# Nanobody substitutions against ribosomal protein uL22

A glutamate stands out on the helical surface of bacterial large ribosomal subunit protein uL22, its negative charge set between basic side chains and a patch of leucines and alanines.

Target sequence: MQMQARYIPSEYRALYRYARISPRKARLVVDVVRNKQVDEALAILSTMPHRAARMVEKVIASALANAIDQQEPDPKKLHVVKIWVDEGPRLKRLRPISRGMATIIQRRMCHIGVHLGYPERG

Starting nanobody: EVQLVESGGGLVQPGGSLTLSCAASGSVGALYYMAWYRQAPGKKRELVAGIDIFGSTDYADSVKGRFTISRDNAKNSVYLQMNSLRAEDTAVYYCAVSEYYKPIPEHWGQGTLVTVSS

Modelled complex:
Amino acid sequence: MQMQARYIPSEYRALYRYARISPRKARLVVDVVRNKQVDEALAILSTMPHRAARMVEKVIASALANAIDQQEPDPKKLHVVKIWVDEGPRLKRLRPISRGMATIIQRRMCHIGVHLGYPERG
Amino acid sequence: EVQLVESGGGLVQPGGSLTLSCAASGSVGALYYMAWYRQAPGKKRELVAGIDIFGSTDYADSVKGRFTISRDNAKNSVYLQMNSLRAEDTAVYYCAVSEYYKPIPEHWGQGTLVTVSS
Repeated sequence: MQMQARYIPSEYRALYRYARISPRKARLVVDVVRNKQVDEALAILSTMPHRAARMVEKVIASALANAIDQQEPDPKKLHVVKIWVDEGPRLKRLRPISRGMATIIQRRMCHIGVHLGYPERG
Repeated sequence: EVQLVESGGGLVQPGGSLTLSCAASGSVGALYYMAWYRQAPGKKRELVAGIDIFGSTDYADSVKGRFTISRDNAKNSVYLQMNSLRAEDTAVYYCAVSEYYKPIPEHWGQGTLVTVSS
């Protein structure tokens, strides 16, 4: 008798830290794909011209790779069951505004997280 | 623009092994399909192995059981493990990738020579 069964996870995760995009712009993109099947999410993202869309594609692709590594039997059927944007640190930058002059601006960053899995009934 | 850097080619004896590597760089989102093609002198370029973003693989019959394709999405890299090499595997090997919803590879590497000879 086996004392412990093998675990097959029902969720697969990835995190894209320090994305050089504002949290507001990232949230617009993640909201479009929340709760979508992963195949549909990638198709939607591919039509979007935003830098944030490329970043969300990368985090989903990373979670898919984790699912494959953990022997997910049907990666195409996974859904974006959780996706979120956390604020990251801000960086102070100097930007030229005219000859010999500059201003201080803050560049925002974010972290984009995703869980892939199967939706519950209901 | 996607740029591909291949490595791992060289001279090897029959029955030997090589690992080819290819890293994609540039402004990329998800890479839908990553593949290795090869071209022997006087022959047409042929698919050797391909792998999609969902992990589904495809192999030419001539390499099935001897070659293994894999990918690392964190590094945007694709690998070809070549075992039990034969003289007929001698060719220039090309890395190729496509972005999502482009089923034909659109970005190609420069190629790396694999020579299998005594």

Every structure and every change in binding here comes from computation, not measurement. Numbering is sequential along each chain rather than by an antibody scheme.

At the start, the binder's CDR1 hydrogen-bonds to that glutamate, Glu57, through the backbone of Ala30. Ile53 and Phe54 of CDR2 meet target Leu64, framework Asn73 reaches target Ala61 and Ala65, and Tyr100 of CDR3 rests on target Ala43 and Ser46. Each round alters the baseline, the best design so far.

## 1. Tyrosine 100 to tryptophan

Changing tyrosine 100 to tryptophan gives a large predicted loss. Tyrosine lies against target Ala43 and Ser46, whereas the variant cannot be placed reliably. The larger ring may not fit here.

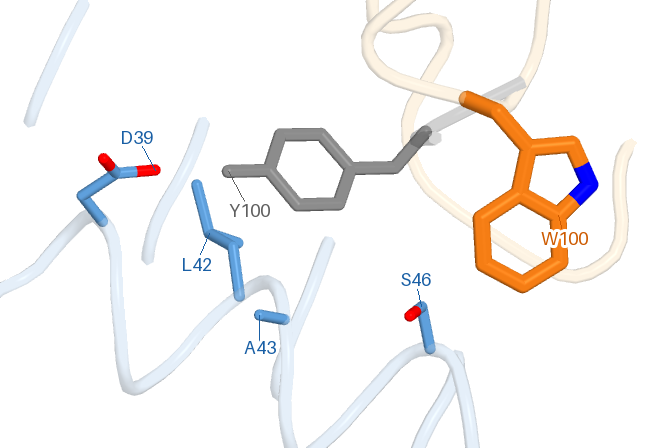
Tyrosine 100 (gray) to tryptophan (orange), overlaid on the earlier pose, with target Asp39, Leu42, Ala43 and Ser46 in blue. Only one of the repeated predictions is pictured each time, with dashes for its possible hydrogen bonds; the text follows the consensus of the predictions, so the two can differ.

## 2. Tyrosine 100 to methionine

Tyrosine 100 to methionine ranks about the same, so the baseline stays. Methionine gives up the ring's contacts, but binder Val28 now meets target Arg54, and binder Tyr32 touches Ser46 and hydrogen-bonds to Glu57. These CDR1 gains may offset the loss.

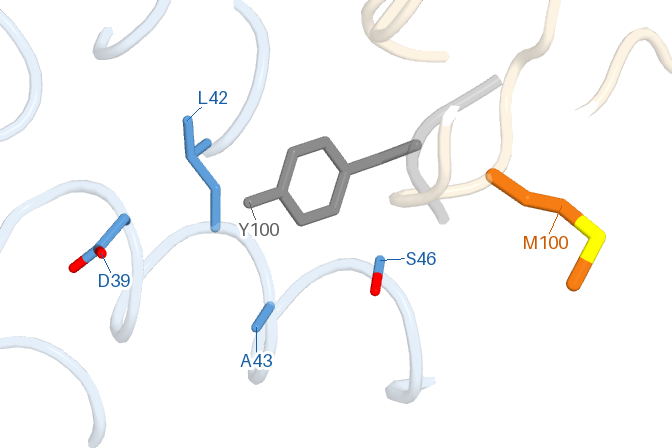
Tyrosine 100 to methionine, with target Asp39, Leu42, Ala43 and Ser46.

## 3. Phenylalanine 54 to asparagine

Phenylalanine 54 to asparagine is predicted to be severely damaging. The CDR2 ring nestles among target Asp39, Leu42, Leu64, Pro75 and Lys76, and without it no dependable pose emerges. A small polar amide probably cannot fill this largely nonpolar pocket.

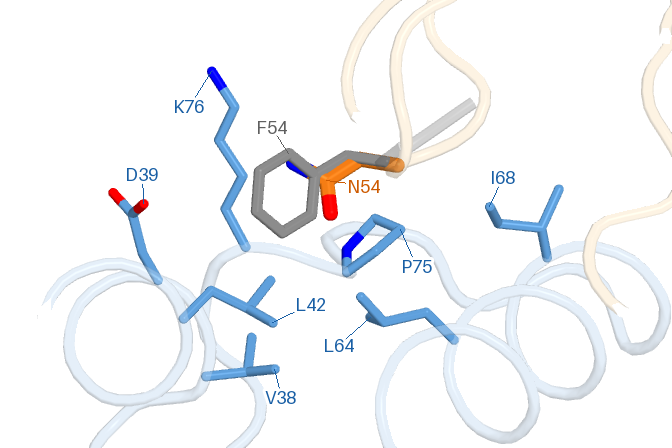
Phenylalanine 54 to asparagine, overlaid on the earlier pose, near target Leu42, Leu64, Pro75 and Lys76.

## 4. Tyrosine 100 to arginine

Tyrosine 100 to arginine ranks better and becomes the baseline. Arginine drops the packing against target Ala43 and Ser46 and finds no lasting partner, so its own contacts do not explain the result. The benefit may come through CDR1, where the Ser27 backbone now hydrogen-bonds to target Lys58, Val28 meets target Arg54, and Tyr32 meets target Ser46.

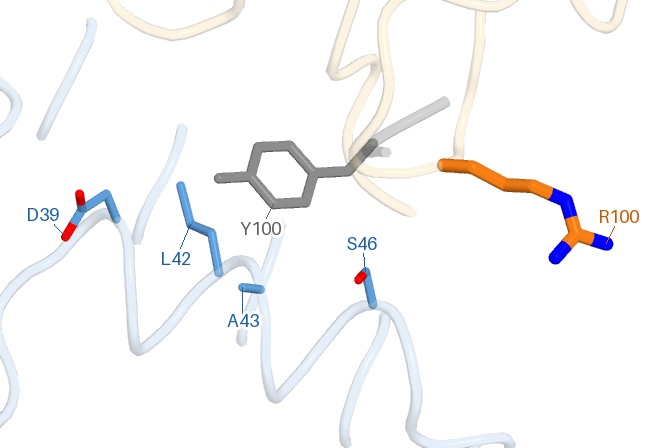
Tyrosine 100 to arginine, with target Asp39, Leu42, Ala43 and Ser46.

## 5. Serine 27 to tryptophan

With serine 27 changed to tryptophan, the nanobody is expected to be a weaker binder. This CDR1 position trades its backbone hydrogen bond to target Lys58 for packing. Hydrogen bonds from binder Ala30 to Glu57 and binder Tyr101 to Asp39 also disappear, and binder Ile53 moves from Leu42 to Leu64. A new bond from Arg100 to the target's Ser46 backbone apparently does not compensate.

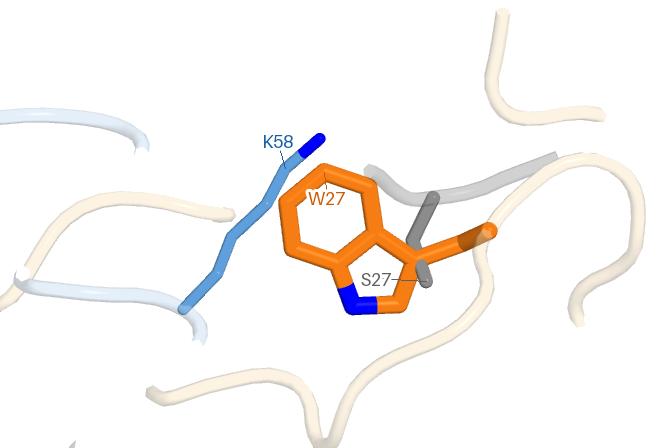
Serine 27 to tryptophan beside target Lys58, with the old binder overlaid on the new pose.

## 6. Isoleucine 53 to phenylalanine

Isoleucine 53 to phenylalanine ranks far worse. In the baseline this CDR2 residue fits against target Leu42 and Ala61, while the variant has no trustworthy placement. Both side chains are hydrophobic, which suggests a problem of size or shape.

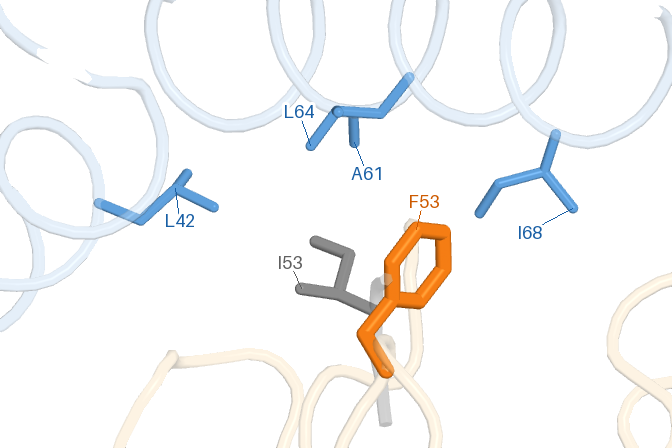
Isoleucine 53 to phenylalanine, with target Leu42, Ala61, Leu64 and Ile68.

## 7. Alanine 30 to aspartate

Alanine 30 to aspartate is predicted to be tolerated, with no clear gain, and is not kept. The pose shifts, and residue 30 leaves target Glu57 for Ala61, perhaps because the carboxylates repel. Binder Ser27 and Val28 lose their holds on Lys58 and Arg54. In exchange, binder Tyr32 moves a hydrogen bond from the Leu42 backbone to that of Glu57 and touches Ala61, while binder Ile53 reaches Leu64.

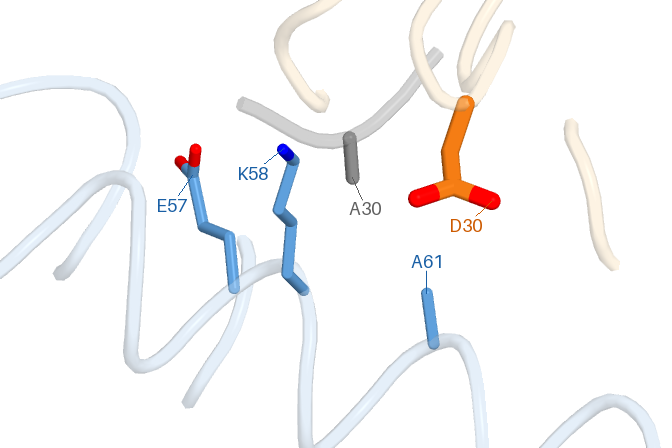
Alanine 30 to aspartate, with target Glu57, Lys58 and Ala61.

## 8. Glycine 29 to tyrosine

Glycine 29 to tyrosine is predicted to diminish binding sharply. The CDR1 glycine only grazes target Arg54, Glu57 and Lys58, yet replacing it leaves no convincing pose. There may be no room for a ring, or the loop may need glycine's backbone freedom.

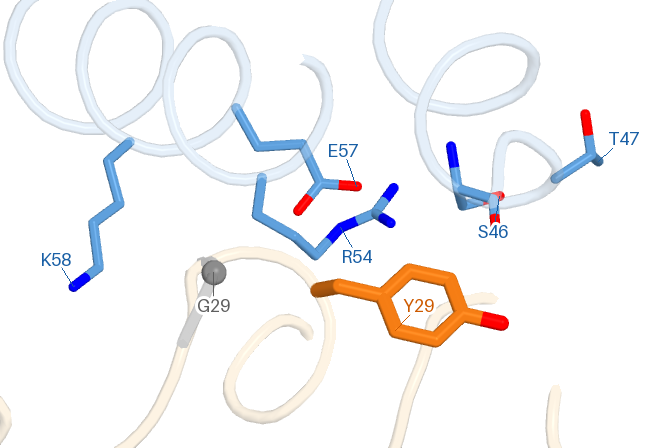
Glycine 29 to tyrosine, overlaid on the earlier pose, near target Arg54, Glu57 and Lys58.

## 9. Tyrosine 32 to leucine

Tyrosine 32 to leucine brings a predicted gain and is carried forward with Arg100. The CDR1 tyrosine lies against target Leu42, Ser46 and Glu57, hydrogen-bonding to Glu57 and the Leu42 backbone. Leucine instead sits on target Ala61, and the pose shifts.

Binder Ile53 and Asn73 now reach target Ile68, while binder Ser27, Val28 and Ala30 let go of Lys58, Arg54 and Glu57, respectively. Arg100 comes near the similarly charged target Arg54. Better nonpolar packing plausibly outweighs that repulsion and the lost hydrogen bonds.

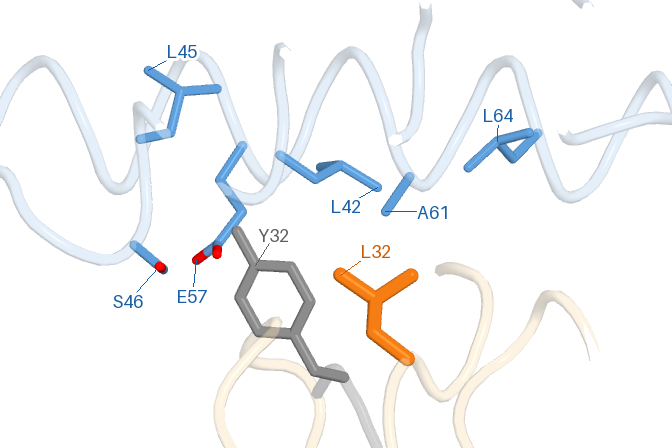
Tyrosine 32 to leucine, near target Leu42, Ser46, Glu57 and Ala61.

## 10. Tyrosine 101 to valine

A large predicted loss follows from changing tyrosine 101 to valine. This CDR3 residue covers target Leu42 and Ala43 while its backbone hydrogen-bonds to Glu57. The variant's position on the target is uncertain, and short, branched valine probably cannot span the same surface.

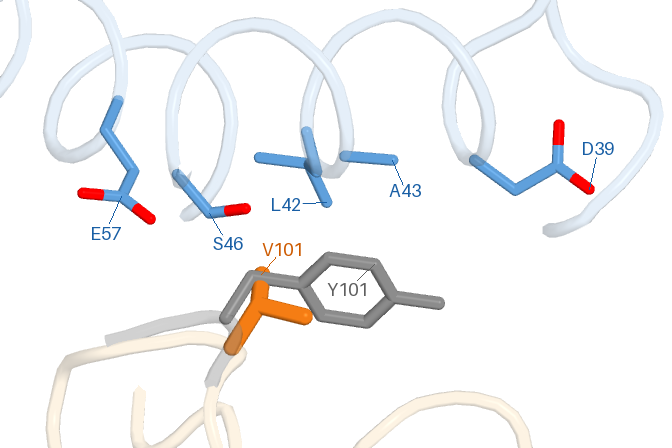
Tyrosine 101 to valine, near target Leu42, Ala43 and Glu57.

## 11. Tyrosine 101 to tryptophan

Tyrosine 101 to tryptophan ranks about level with the baseline, which keeps tyrosine. Tryptophan preserves the contact with target Leu42 and the backbone bond to Glu57, exchanging Ala43 for Ser46. Taken with valine, this suggests that a broad ring matters more than the hydroxyl.

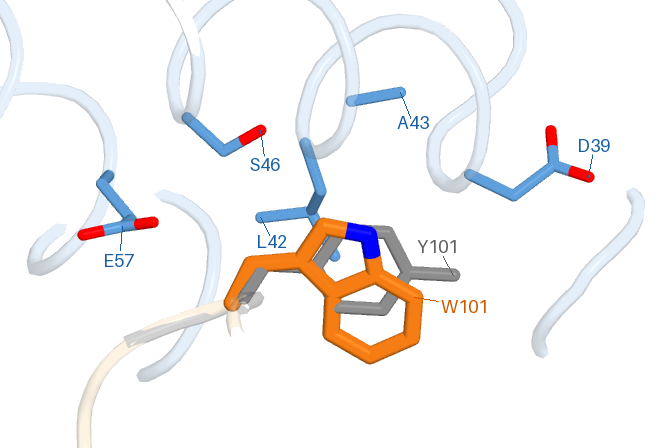
Tyrosine 101 to tryptophan, near target Leu42, Ala43, Ser46 and Glu57.

## 12. Arginine 100 to isoleucine

Arginine 100 to isoleucine is expected to make a much weaker binder. In the current pose, arginine forms a salt bridge with target Glu57, hydrogen-bonds to the Ser46 backbone and lies along Arg54. Isoleucine touches Ser46 and Arg54 but makes neither polar link. The effect also spreads, as binder Tyr101 loses Ala43 and Glu57, and binder Asn73 loses Ile68.

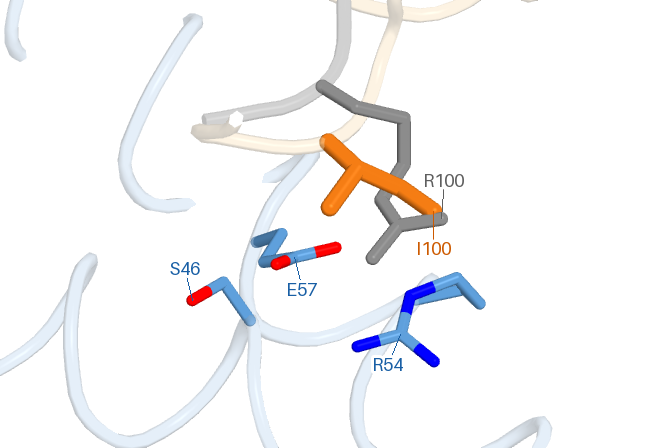
Arginine 100 to isoleucine, with target Ser46, Arg54 and Glu57.

## 13. Phenylalanine 54 to glutamine

Phenylalanine 54 to glutamine ranks far worse. The ring's pocket now includes target Val38 along with Asp39, Leu42, Leu64, Pro75 and Lys76, and the variant finds no reliable pose. Glutamine is longer than asparagine, but extra reach seems no substitute for a nonpolar face.

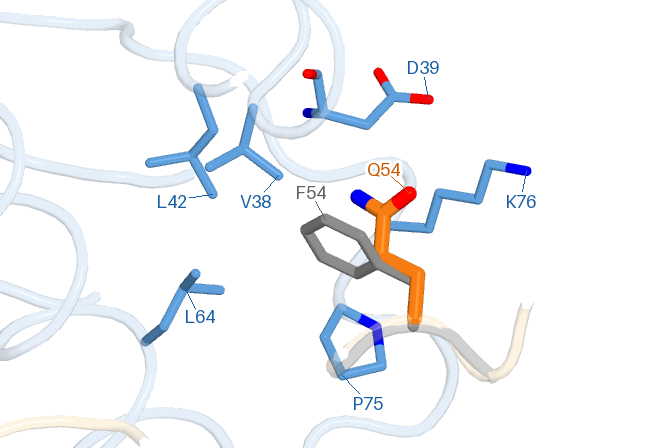
Phenylalanine 54 to glutamine, overlaid on the earlier pose, near target Val38, Leu42, Leu64 and Pro75.

## 14. Phenylalanine 54 to asparagine

On the current baseline, phenylalanine 54 to asparagine is again predicted to be highly damaging. Taking the ring from the same pocket leaves no credible placement, as in round 3. The dependence on this side chain appears to survive the shift in pose.

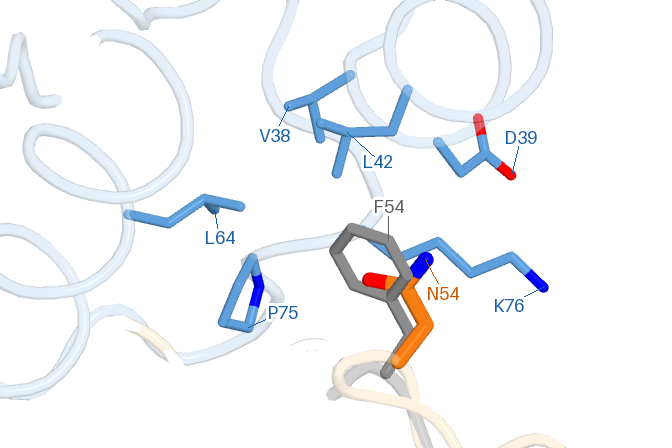
Phenylalanine 54 to asparagine, overlaid on the earlier pose, near target Val38, Leu42, Leu64 and Pro75.

## 15. Arginine 100 to tyrosine

Returning arginine 100 to tyrosine is predicted to be roughly neutral, and arginine stays. Tyrosine replaces the salt bridge and the Ser46 hydrogen bond with packing along target Arg54, Glu57 and Lys58, and the backbones of binder Ala30 and target Ala61 form a hydrogen bond. These gains, with relief of charge repulsion, may balance the losses. Arginine's advantage in round 4 thus seems to depend on context.

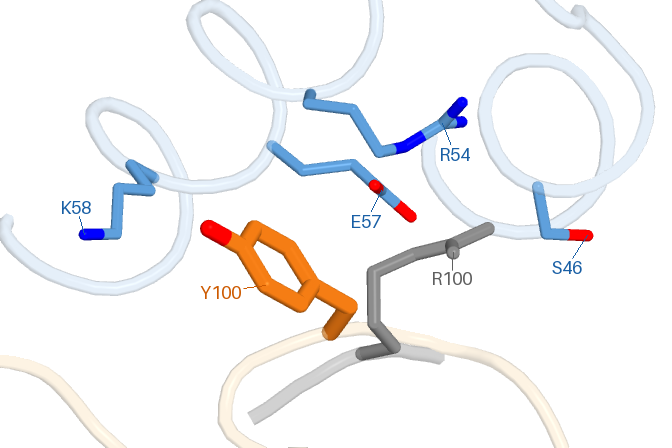
Arginine 100 to tyrosine, with target Ser46, Arg54, Glu57 and Lys58.

## 16. Alanine 30 to valine

Alanine 30 to valine is predicted to boost binding and joins the baseline. Alanine touches target Ala65, whereas valine spans both Ala61 and Ala65. These small residues lie a helical turn apart and likely leave a shallow hollow that valine's methyl groups fill.

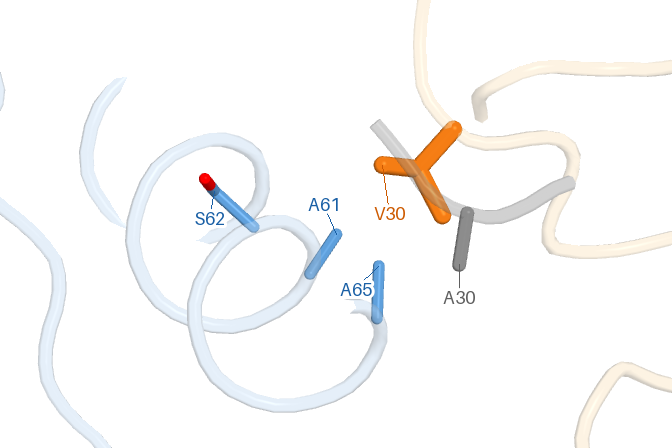
Alanine 30 to valine, with target Ala61, Ser62 and Ala65.

## The best design and what uL22 favors

Best design: EVQLVESGGGLVQPGGSLTLSCAASGSVGVLLYMAWYRQAPGKKRELVAGIDIFGSTDYADSVKGRFTISRDNAKNSVYLQMNSLRAEDTAVYYCAVSERYKPIPEHWGQGTLVTVSS

It combines alanine 30 to valine, tyrosine 32 to leucine and tyrosine 100 to arginine. It ranks far better than the start, and its interface is predicted with confidence.

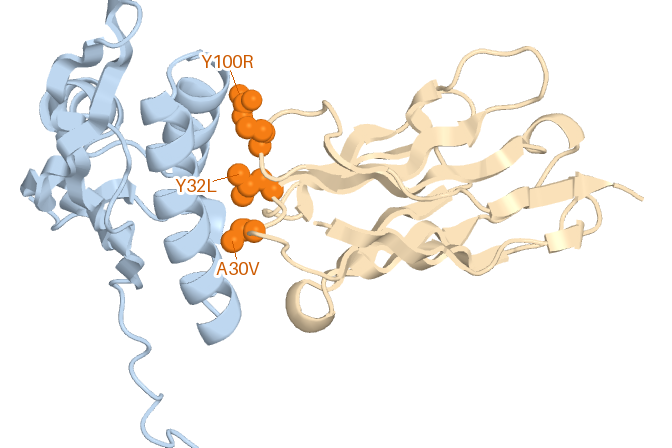
The final complex, with the target pale blue, the binder pale orange and side chains that differ from the start as orange spheres.

The predictions favor a nonpolar core built around binder Phe54, seated among target Val38, Leu42, Leu64 and Pro75. Around it they prefer aliphatic side chains: Ile53 on target Leu64 and Ile68, Val30 on target Ala61 and Ala65, and Leu32 on target Glu57 and Ala61. Framework Asn73 adds contact with Ile68.

In CDR3, they favor an aromatic ring at position 101, either tyrosine or tryptophan, over target Leu42. Position 100 does well with arginine paired to target Glu57 or, in the later pose, about equally with tyrosine packed beside it. Binder Lys102 also hydrogen-bonds to the Ser46 backbone, though no round tests it.

The predictions argue against polar amides at binder position 54, valine at 101, and isoleucine at 100. In the earlier baselines they also disfavor tryptophan at 27 or 100, tyrosine at 29 and phenylalanine at 53, so a well-fitted side chain appears to count for more here than a larger one.